User: The target is a TetR family transcriptional regulator from Anaerostipes, possibly just one domain of it: MKKREDLRVVKTKANLKRVLKKLLRKKPIRKITVTELAREAVINKGTFYLHYSDIYDLYEEVILEHIEGTLGNLDYYMEFFTNPKMFVKKFLEDFDFGRLEKTFPYLHEDEHKLPLPLIVTNTLSERLMSTGLLEDTMKNKVKLTVAISCITEPFIQMREEADLICEIAGEVISNMF

The starting design is a 69-residue minibinder: SFAEAYREFLALPDPEAFIREVLRMALGDADPATVDEKLKDPEIRRQVELIVEILERLLDYAERRERRQ

Modelled complex:
């Protein structure tokens, strides 16, 4: 059985992510080139293009890994089904742009090119399905996505009040599950 | 997969069917008359239309992620 990835590929990708994270602490993604990244990572540009189509492809992967780590540390996923209003309240308290910006200080300058709401919605949906608390069906996957979109879209895109989001999304979740 | 789930849902016969099904689910499997009454509120219709648009974008996103894996 073939490994998912070669160890050399894993090490190369890890190095590229580490160097990109270092550069992202200094300036927004739009000011980082593959040429600069390759120089800092001590690789040629051809090596970069074996793994990624452009700098934004790597950027999305860096952000996705951070969000996956953050959501993986949460310990109240059962409350999504048993006390949805409390789940939404805790989630909005734990996930905010201020904490994300401590790791990625210039994220707000490039928000339009990163599908942050889609990343959060998809990752949270996957985590909730993986709990085993809901039957793994195509219908239930769509239901989870709809429910979570009621949280993430107004909070990330429109900056709605957290209390209003908790009430509306909590009621929607209670109705659906 | 989530991509398969979104693809199957988005294969409904017309755009109004997507909107009605999303709202039906959000109201806890509401009957058609309740869905029809709620859709008279243009703000509710707009919110549901946004969710349908998000599902379309999520299909695209989920397919890109599967290709990377």
């Amino acid at each position: 059985m073939k490994k998912r990835e070669d160890l050399r590929v894993v090490k190369t990708k890890a190095n590229l992510k580490r160097v990109l994270k270092k550069l992202l602490r200094k300036k927004p993604i739009r000011k980082i080139t593959v040429t600069e990244l390759a120089r800092e990572a001590v690789i040629n540009k051809g090596t970069f293009y074996l793994h990624y189509s452009d700098i934004y492809d790597l950027y999305e992967e860096v952000i996705l890994e951070h969000i996956e780590g953050t959501l993986g540390n949460l310990d109240y996923y059962m409350e999504f089904f048993t006390n949805p209003k409390m789940f939404v309240k805790k989630f909005l308290e734990d996930f905010d742009f201020g904490r994300l910006e401590k790791t990625f200080p210039y994220l707000h300058e490039d928000e339009h090119k990163l599908p942050l709401p889609l990343i959060v919605t998809n990752t949270l949906s996957e985590r909730l399905m993986s709990t085993g608390l809901l039957e793994d069906t195509m219908k239930n996957k769509v239901k989870l996505t709809v429910a979570i979109s009621c949280i993430t879209e107004p909070f990330i895109q429109m900056r709605e009040e957290a209390d209003l989001i908790c009430e509306i999304a909590g009621e929607v979740i209670s109705n659906m599950f | 997969s989530f991509a398969e789930a979104y693809r199957e849902f988005l294969a409904l016969p017309d755009p109004e069917a997507f909107i009605r099904e999303v709202l039906r689910m959000a109201l806890g499997d509401a009957d058609p008359a309740t869905v029809d009454e709620k859709l008279k509120d243009p703000e509710i219709r707009r919110q549901v239309e946004l969710i349908v648009e998000i599902l379309e974008r999520l299909l695209d996103y989920a397919e890109r992620r599967e290709r990377r894996q």

How does it sit on the target?

Model: All structures and binding effects here are model predictions, not experimental findings. The binder's first helix lays Phe2, Ala5, Tyr6 and Phe9 against a target surface that includes Met129, Met138, Lys141, Val142 and Thr145. Its second helix brings Met25 to target Lys143. Its fourth runs past target Val146, Ser149 and Leu118, ending in arginines that pair with acidic residues. Each mutant is compared with the reference, meaning the best design so far.

User: If Ala5Asp and Ala26Gln were made together in the binder, would binding suffer?

Model: Yes, predicted binding would suffer badly. Ala5 nestles against target Met138 and Lys141, while Ala26 grazes target Val172, Asn175 and Met176. The mutant has no reliable docked structure. A carboxylate beside methionine may be unfavorable, or glutamine may be too bulky, but the two effects cannot be separated.

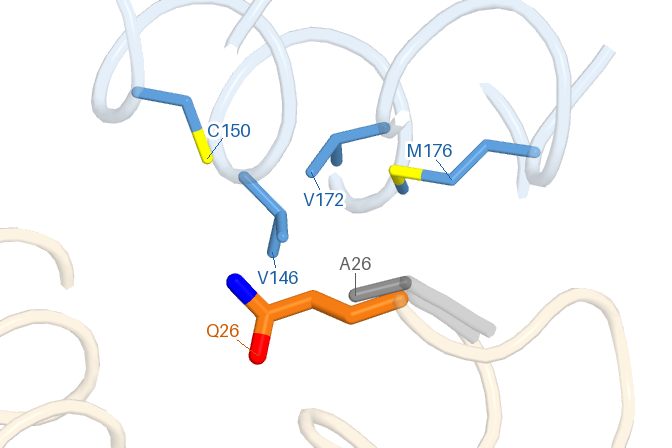
Ala26Gln near target Val146, Cys150, Val172 and Met176, with the old side chain gray, the new one orange and target residues blue. Only one of the repeated predictions is pictured each time, with dashes for its possible hydrogen bonds; some don't hold up in repeat predictions, and the text doesn't count them.

User: Is Leu58Trp bad news for binding?

Model: Yes, predicted binding falls sharply. Leu58, in the fourth helix, rests against target Leu118, a good hydrophobic match. With tryptophan, no dependable binding arrangement emerges, suggesting that the large, rigid indole does not fit.

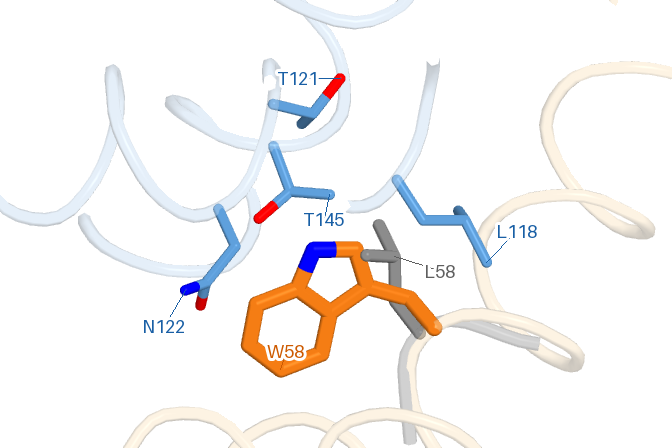
Leu58Trp with target Leu118, Thr121, Asn122 and Thr145.

User: Is Ala5Gly a neutral change as far as binding goes?

Model: No, it is predicted to be very detrimental, and the binder's placement becomes uncertain. Glycine removes the methyl group that touches target Met138 and Lys141, and it also tends to destabilize helices. Either could explain why so small a change costs so much.

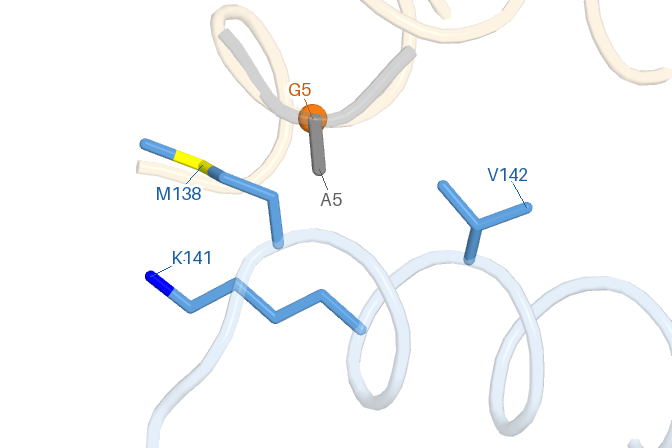
Ala5Gly with target Met138, Lys141 and Val142.

User: Does Arg57Val bring stronger binding than the reference?

Model: No, computed binding weakens greatly. Both side chains lean on target Leu118 from the fourth helix, so the contacts do not explain the drop. Possibly arginine's long stem covers the leucine better, or the beta-branched valine suits the helix less.

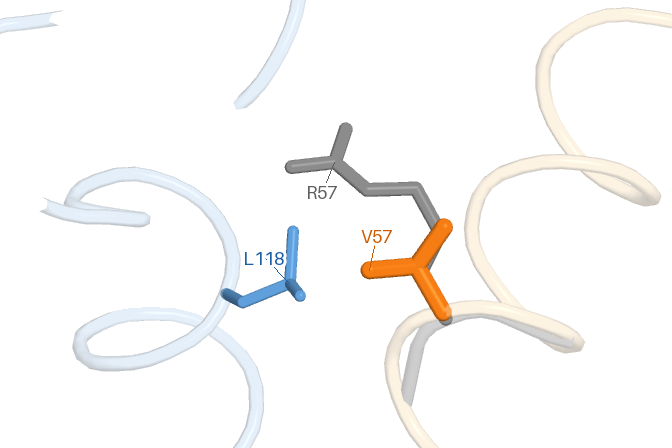
Arg57Val with target Leu118.

User: True or false: Gln69Asn would cost the binder some binding.

Model: True, it is predicted to lose binding. Neither amide makes lasting contact with the target from the binder's C-terminal tip, and binder Leu58 even gains a contact with target Thr121. The contacts leave this loss unexplained.

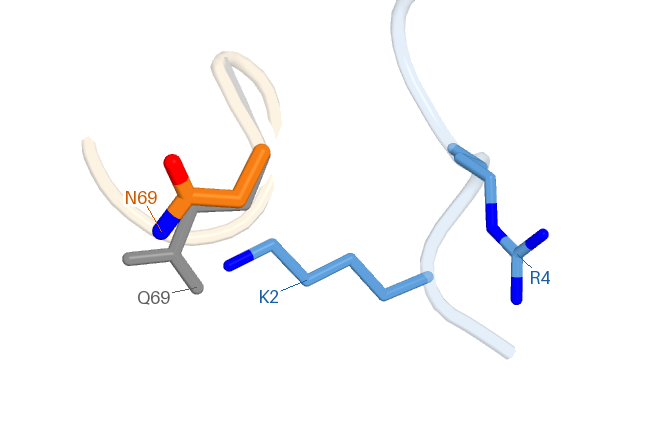
Gln69Asn with target Lys2 and Arg4.

User: If Phe2Trp were made, would binding suffer?

Model: No, predicted binding would improve, and this mutant becomes the reference. Tryptophan meets the same target residues as phenylalanine: Ser125, Glu126, Met129 and Lys141. Its broader ring plausibly covers more of the methionine and the nonpolar stems of the charged residues. Binder Arg65 also gains a hydrogen bond to target Asn122.

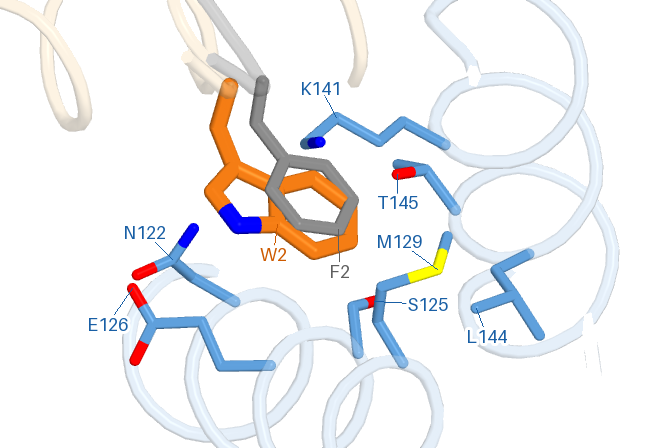
Phe2Trp with target Ser125, Glu126, Met129, Lys141 and their neighbors.

User: Do Glu4Lys and Ala5Arg together spell trouble for binding?

Model: Yes, predicted binding drops steeply, with no trustworthy docking. Glu4 only brushes target Met138, whereas Ala5 lies against both Met138 and Lys141. The pair adds positive charge near that lysine and puts a long side chain where a methyl group sat. Repulsion or crowding could be responsible, though neither mutation is isolated.

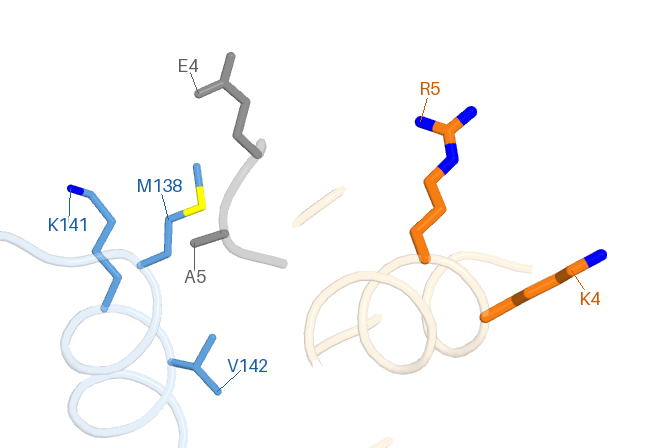
Glu4Lys and Ala5Arg, laid onto the earlier design's pose, with target Met138, Lys141 and Val142.

User: Is the combination of Ser1Ala and Leu50Phe neutral for binding?

Model: No, it is computed to be strongly detrimental. Binder residue 1 skims target Lys141 as either serine or alanine. Leu50 has no persistent target contact, Phe50 just reaches target Glu153, and binder Leu58 picks up target Thr121. These modest shifts do not account for so large a loss.

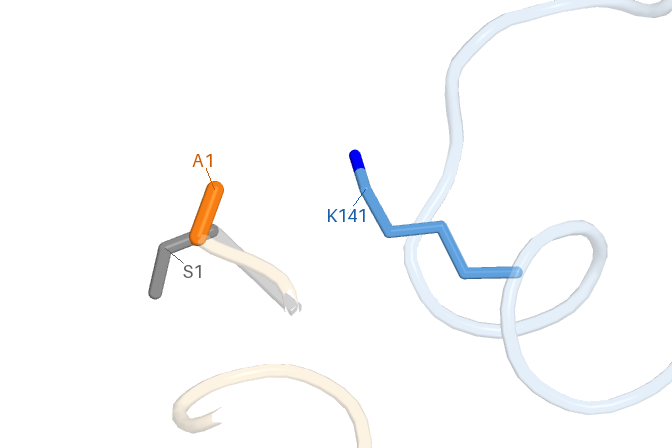
Ser1Ala with target Lys141.

User: Do Tyr6Leu and Arg68Lys bring stronger binding than the reference?

Model: No, predicted binding weakens. Leu6 still touches target Thr145 but lacks the hydroxyl for tyrosine's hydrogen bond to it. In the reference, Arg68 forms salt bridges with target Asp57 and Glu61, and lysine keeps only the Asp57 pairing. Contacts also reshuffle around binder Met25, Ile51 and Ile54. Either lost polar interaction might contribute.

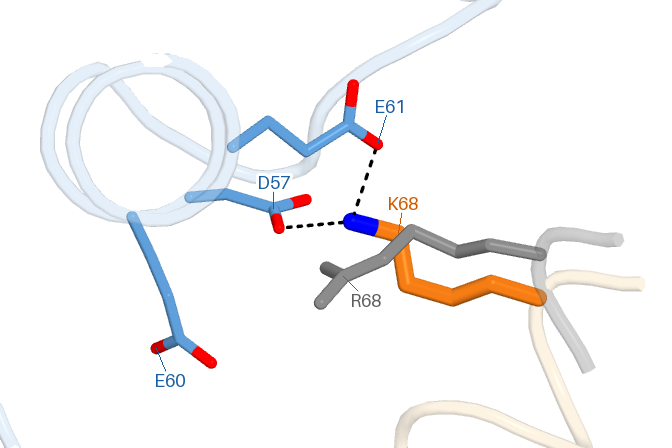
Arg68Lys with target Asp57, Glu60 and Glu61.

User: True or false: Ile54His would cost the binder some binding.

Model: False, predicted binding is about the same, and the reference stays. Ile54 lies against target Ser149 and Glu153, and histidine hydrogen bonds to both. Binder Phe9 and Phe18 gain contacts, while Ile51 loses target Val146. The new hydrogen bonds may only repay the cost of taking polar groups out of water.

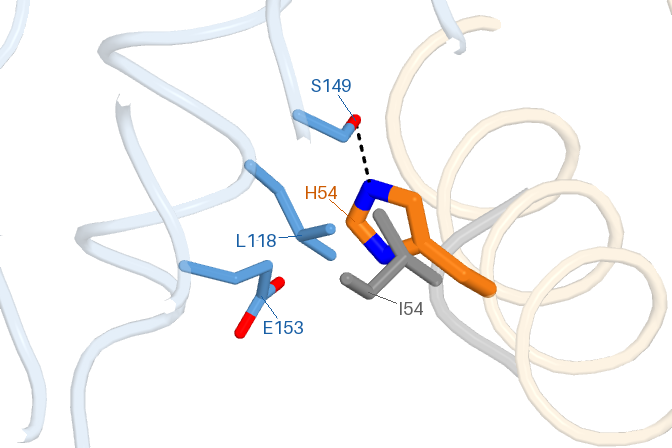
Ile54His with target Leu118, Ser149 and Glu153.

User: If Phe9Ala were made, would binding suffer?

Model: Yes, it is predicted to suffer heavily. Phe9 covers target Val142 from the first helix, and the alanine mutant has no convincing bound structure. Removing the ring probably leaves a hydrophobic gap and may loosen the binder's own packing.

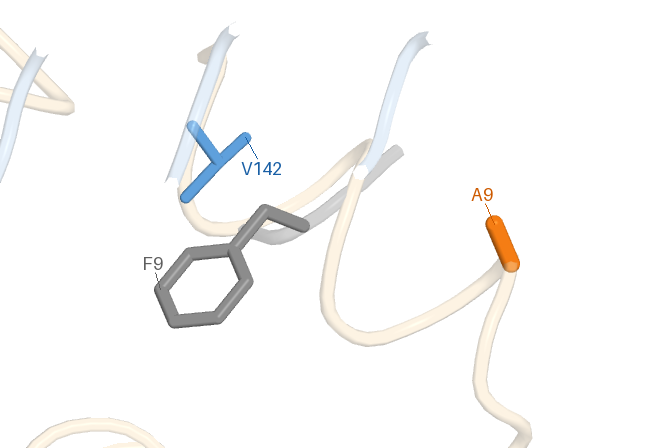
Phe9Ala, laid onto the earlier design's pose, with target Val142.

User: Is Trp2Phe together with Phe9Leu bad news for binding?

Model: Yes, modelled binding is far weaker. Phe2 keeps the same target neighbors and Leu9 still reaches target Val142, but binder Arg65 loses its hydrogen bond to target Asn122. New contacts, including a salt bridge from binder Asp29 to target Lys139, do not compensate. Undoing the earlier tryptophan gain presumably explains part of the drop, and its size hints that leucine is also a poor substitute for Phe9.

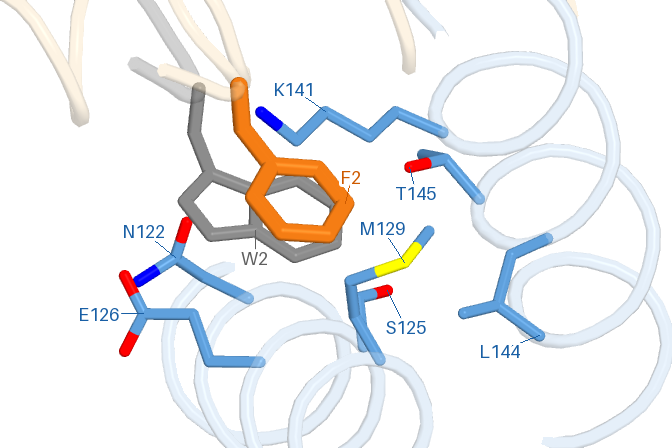
Trp2Phe with target Ser125, Glu126, Met129, Lys141 and their neighbors.

User: Are Met25Leu and Ile54Arg, taken together, a neutral change?

Model: No, they are predicted to be detrimental. Leu25 retains methionine's contact with target Lys143. Arg54 gives up target Ser149 but touches Leu118, hydrogen bonds to Thr121 and Thr152, and forms a salt bridge with Glu153. Meanwhile, binder Arg65 loses its salt bridge to target Glu126. Enclosing a bulky charged group may cost more than its new bonds return, though this pair alone cannot assign blame.

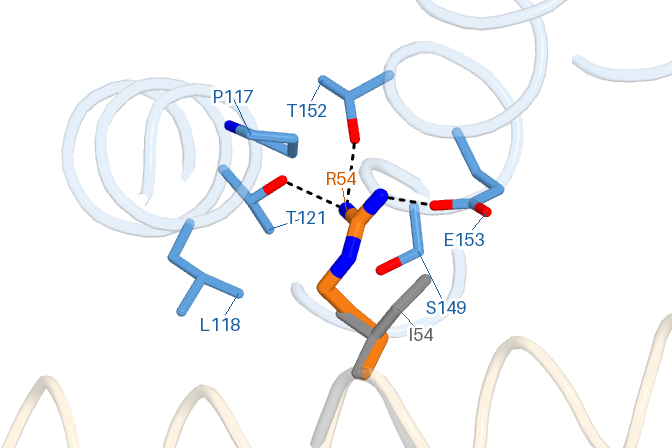
Ile54Arg with target Leu118, Thr121, Ser149, Thr152 and Glu153.

User: Does Leu55Met bring stronger binding than the reference?

Model: No, predicted binding roughly matches the reference, which is kept. Leu55 touches target Thr145, and the flexible methionine reaches Val142 as well. The backbone of binder Ala26 gains a hydrogen bond to target Asn175, while binder Ile54 loses target Ser149. It looks like an even trade between similarly sized hydrophobic residues.

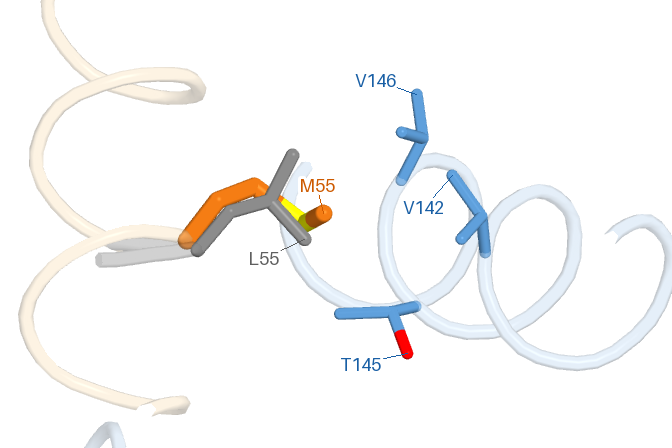
Leu55Met with target Val142, Thr145 and Val146.

User: True or false: Leu50Arg with Arg68Lys would cost the binder some binding.

Model: False, it is predicted to gain binding, and this mutant becomes the reference. Unlike leucine, Arg50 lightly touches target Glu153 and Met158. Lys68 keeps the salt bridge to target Asp57 but not Glu61. Binder Ile51 adds target Ser149, and the Ala26 backbone bond to target Asn175 appears. A positive charge near Glu153 may help, but neither mutation is tested alone, and Arg68Lys also occurs in the weaker Tyr6Leu mutant.

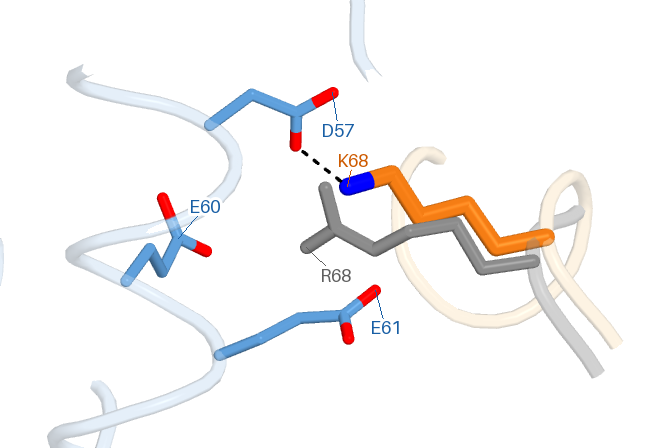
Arg68Lys with target Asp57, Glu60 and Glu61.

User: If Leu59Ala were made, would binding suffer?

Model: No, it is expected to hold about steady, and the reference is unchanged. Neither leucine nor alanine engages the target consistently from this fourth-helix position. Alanine also favors helices, which may help the binder tolerate the smaller side chain.

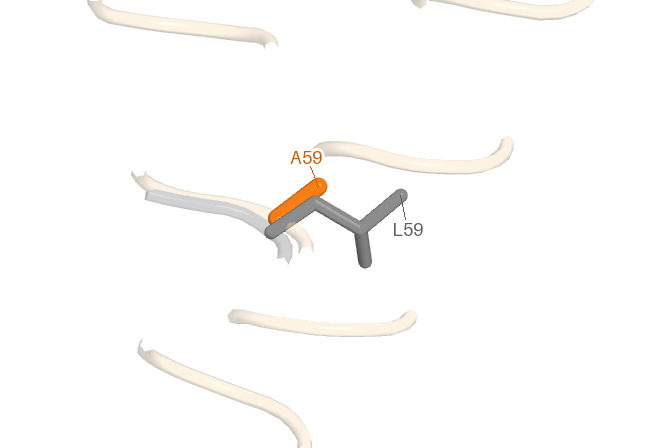
Leu59Ala, with no target residue close enough to be drawn.

User: Are Met25Leu and Leu55Ile together bad news for binding?

Model: No, the prediction is roughly neutral, so neither is carried forward. Leu25 still meets target Lys143, while Ile55 only grazes target Thr145 and Val146, a lighter contact than leucine has with Thr145. Binder Glu8 gains target Met138, but Ala26 loses its hydrogen bond and Tyr61 loses target Leu118. Since Leu25 is tolerated here, Ile54Arg looks the likelier cause of the earlier pair's decline.

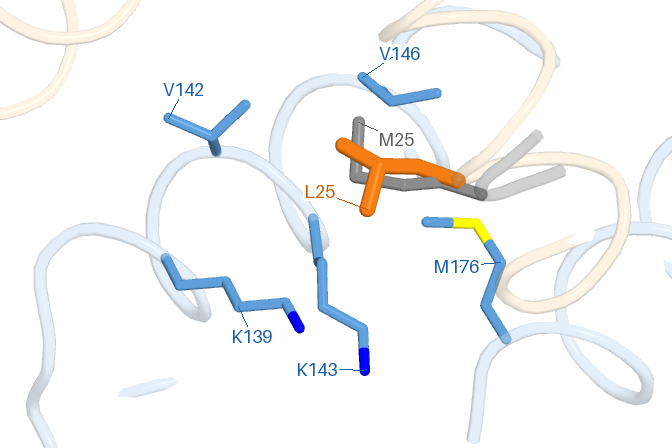
Met25Leu with target Lys139, Val142, Lys143, Val146 and Met176.

User: Which design is best overall?

Model: The one carrying Phe2Trp, Leu50Arg and Arg68Lys. It has a confidently modelled interface and is predicted to bind far better than the starting design.

Its sequence is: SWAEAYREFLALPDPEAFIREVLRMALGDADPATVDEKLKDPEIRRQVERIVEILERLLDYAERRERKQ

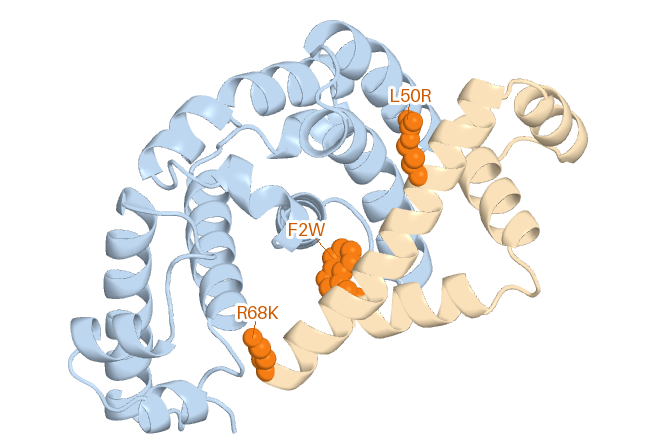
The whole final complex, with the target pale blue, the binder pale orange and side chains that differ from the start as orange spheres.

User: What does this target want from a binder?

Model: On the binder's first helix, the predictions favor tryptophan at position 2 against target Met129 and Lys141, alanine at 5 beside target Met138, and phenylalanine at 9 over target Val142. Tyrosine at 6, bonded to target Thr145, also seems worth keeping, although it is never changed alone.

On the fourth helix, they favor Arg57 and Leu58 against target Leu118, with basic residues at 64, 65 and 68 facing target Glu60, Glu126 and Asp57. Arg50 and Lys68 are favored as a pair. There is more latitude elsewhere: isoleucine or histidine at 54, medium-sized hydrophobic residues at 25 and 55, and alanine at 59.

The predictions argue against glycine at 5, a smaller side chain at 9, valine at 57, tryptophan at 58 and, for unclear reasons, asparagine at 69. Charged residues at 5 and arginine at 54 look unfavorable too, though only on evidence from paired mutations. Extra hydrogen bonds or salt bridges do not by themselves ensure stronger predicted binding.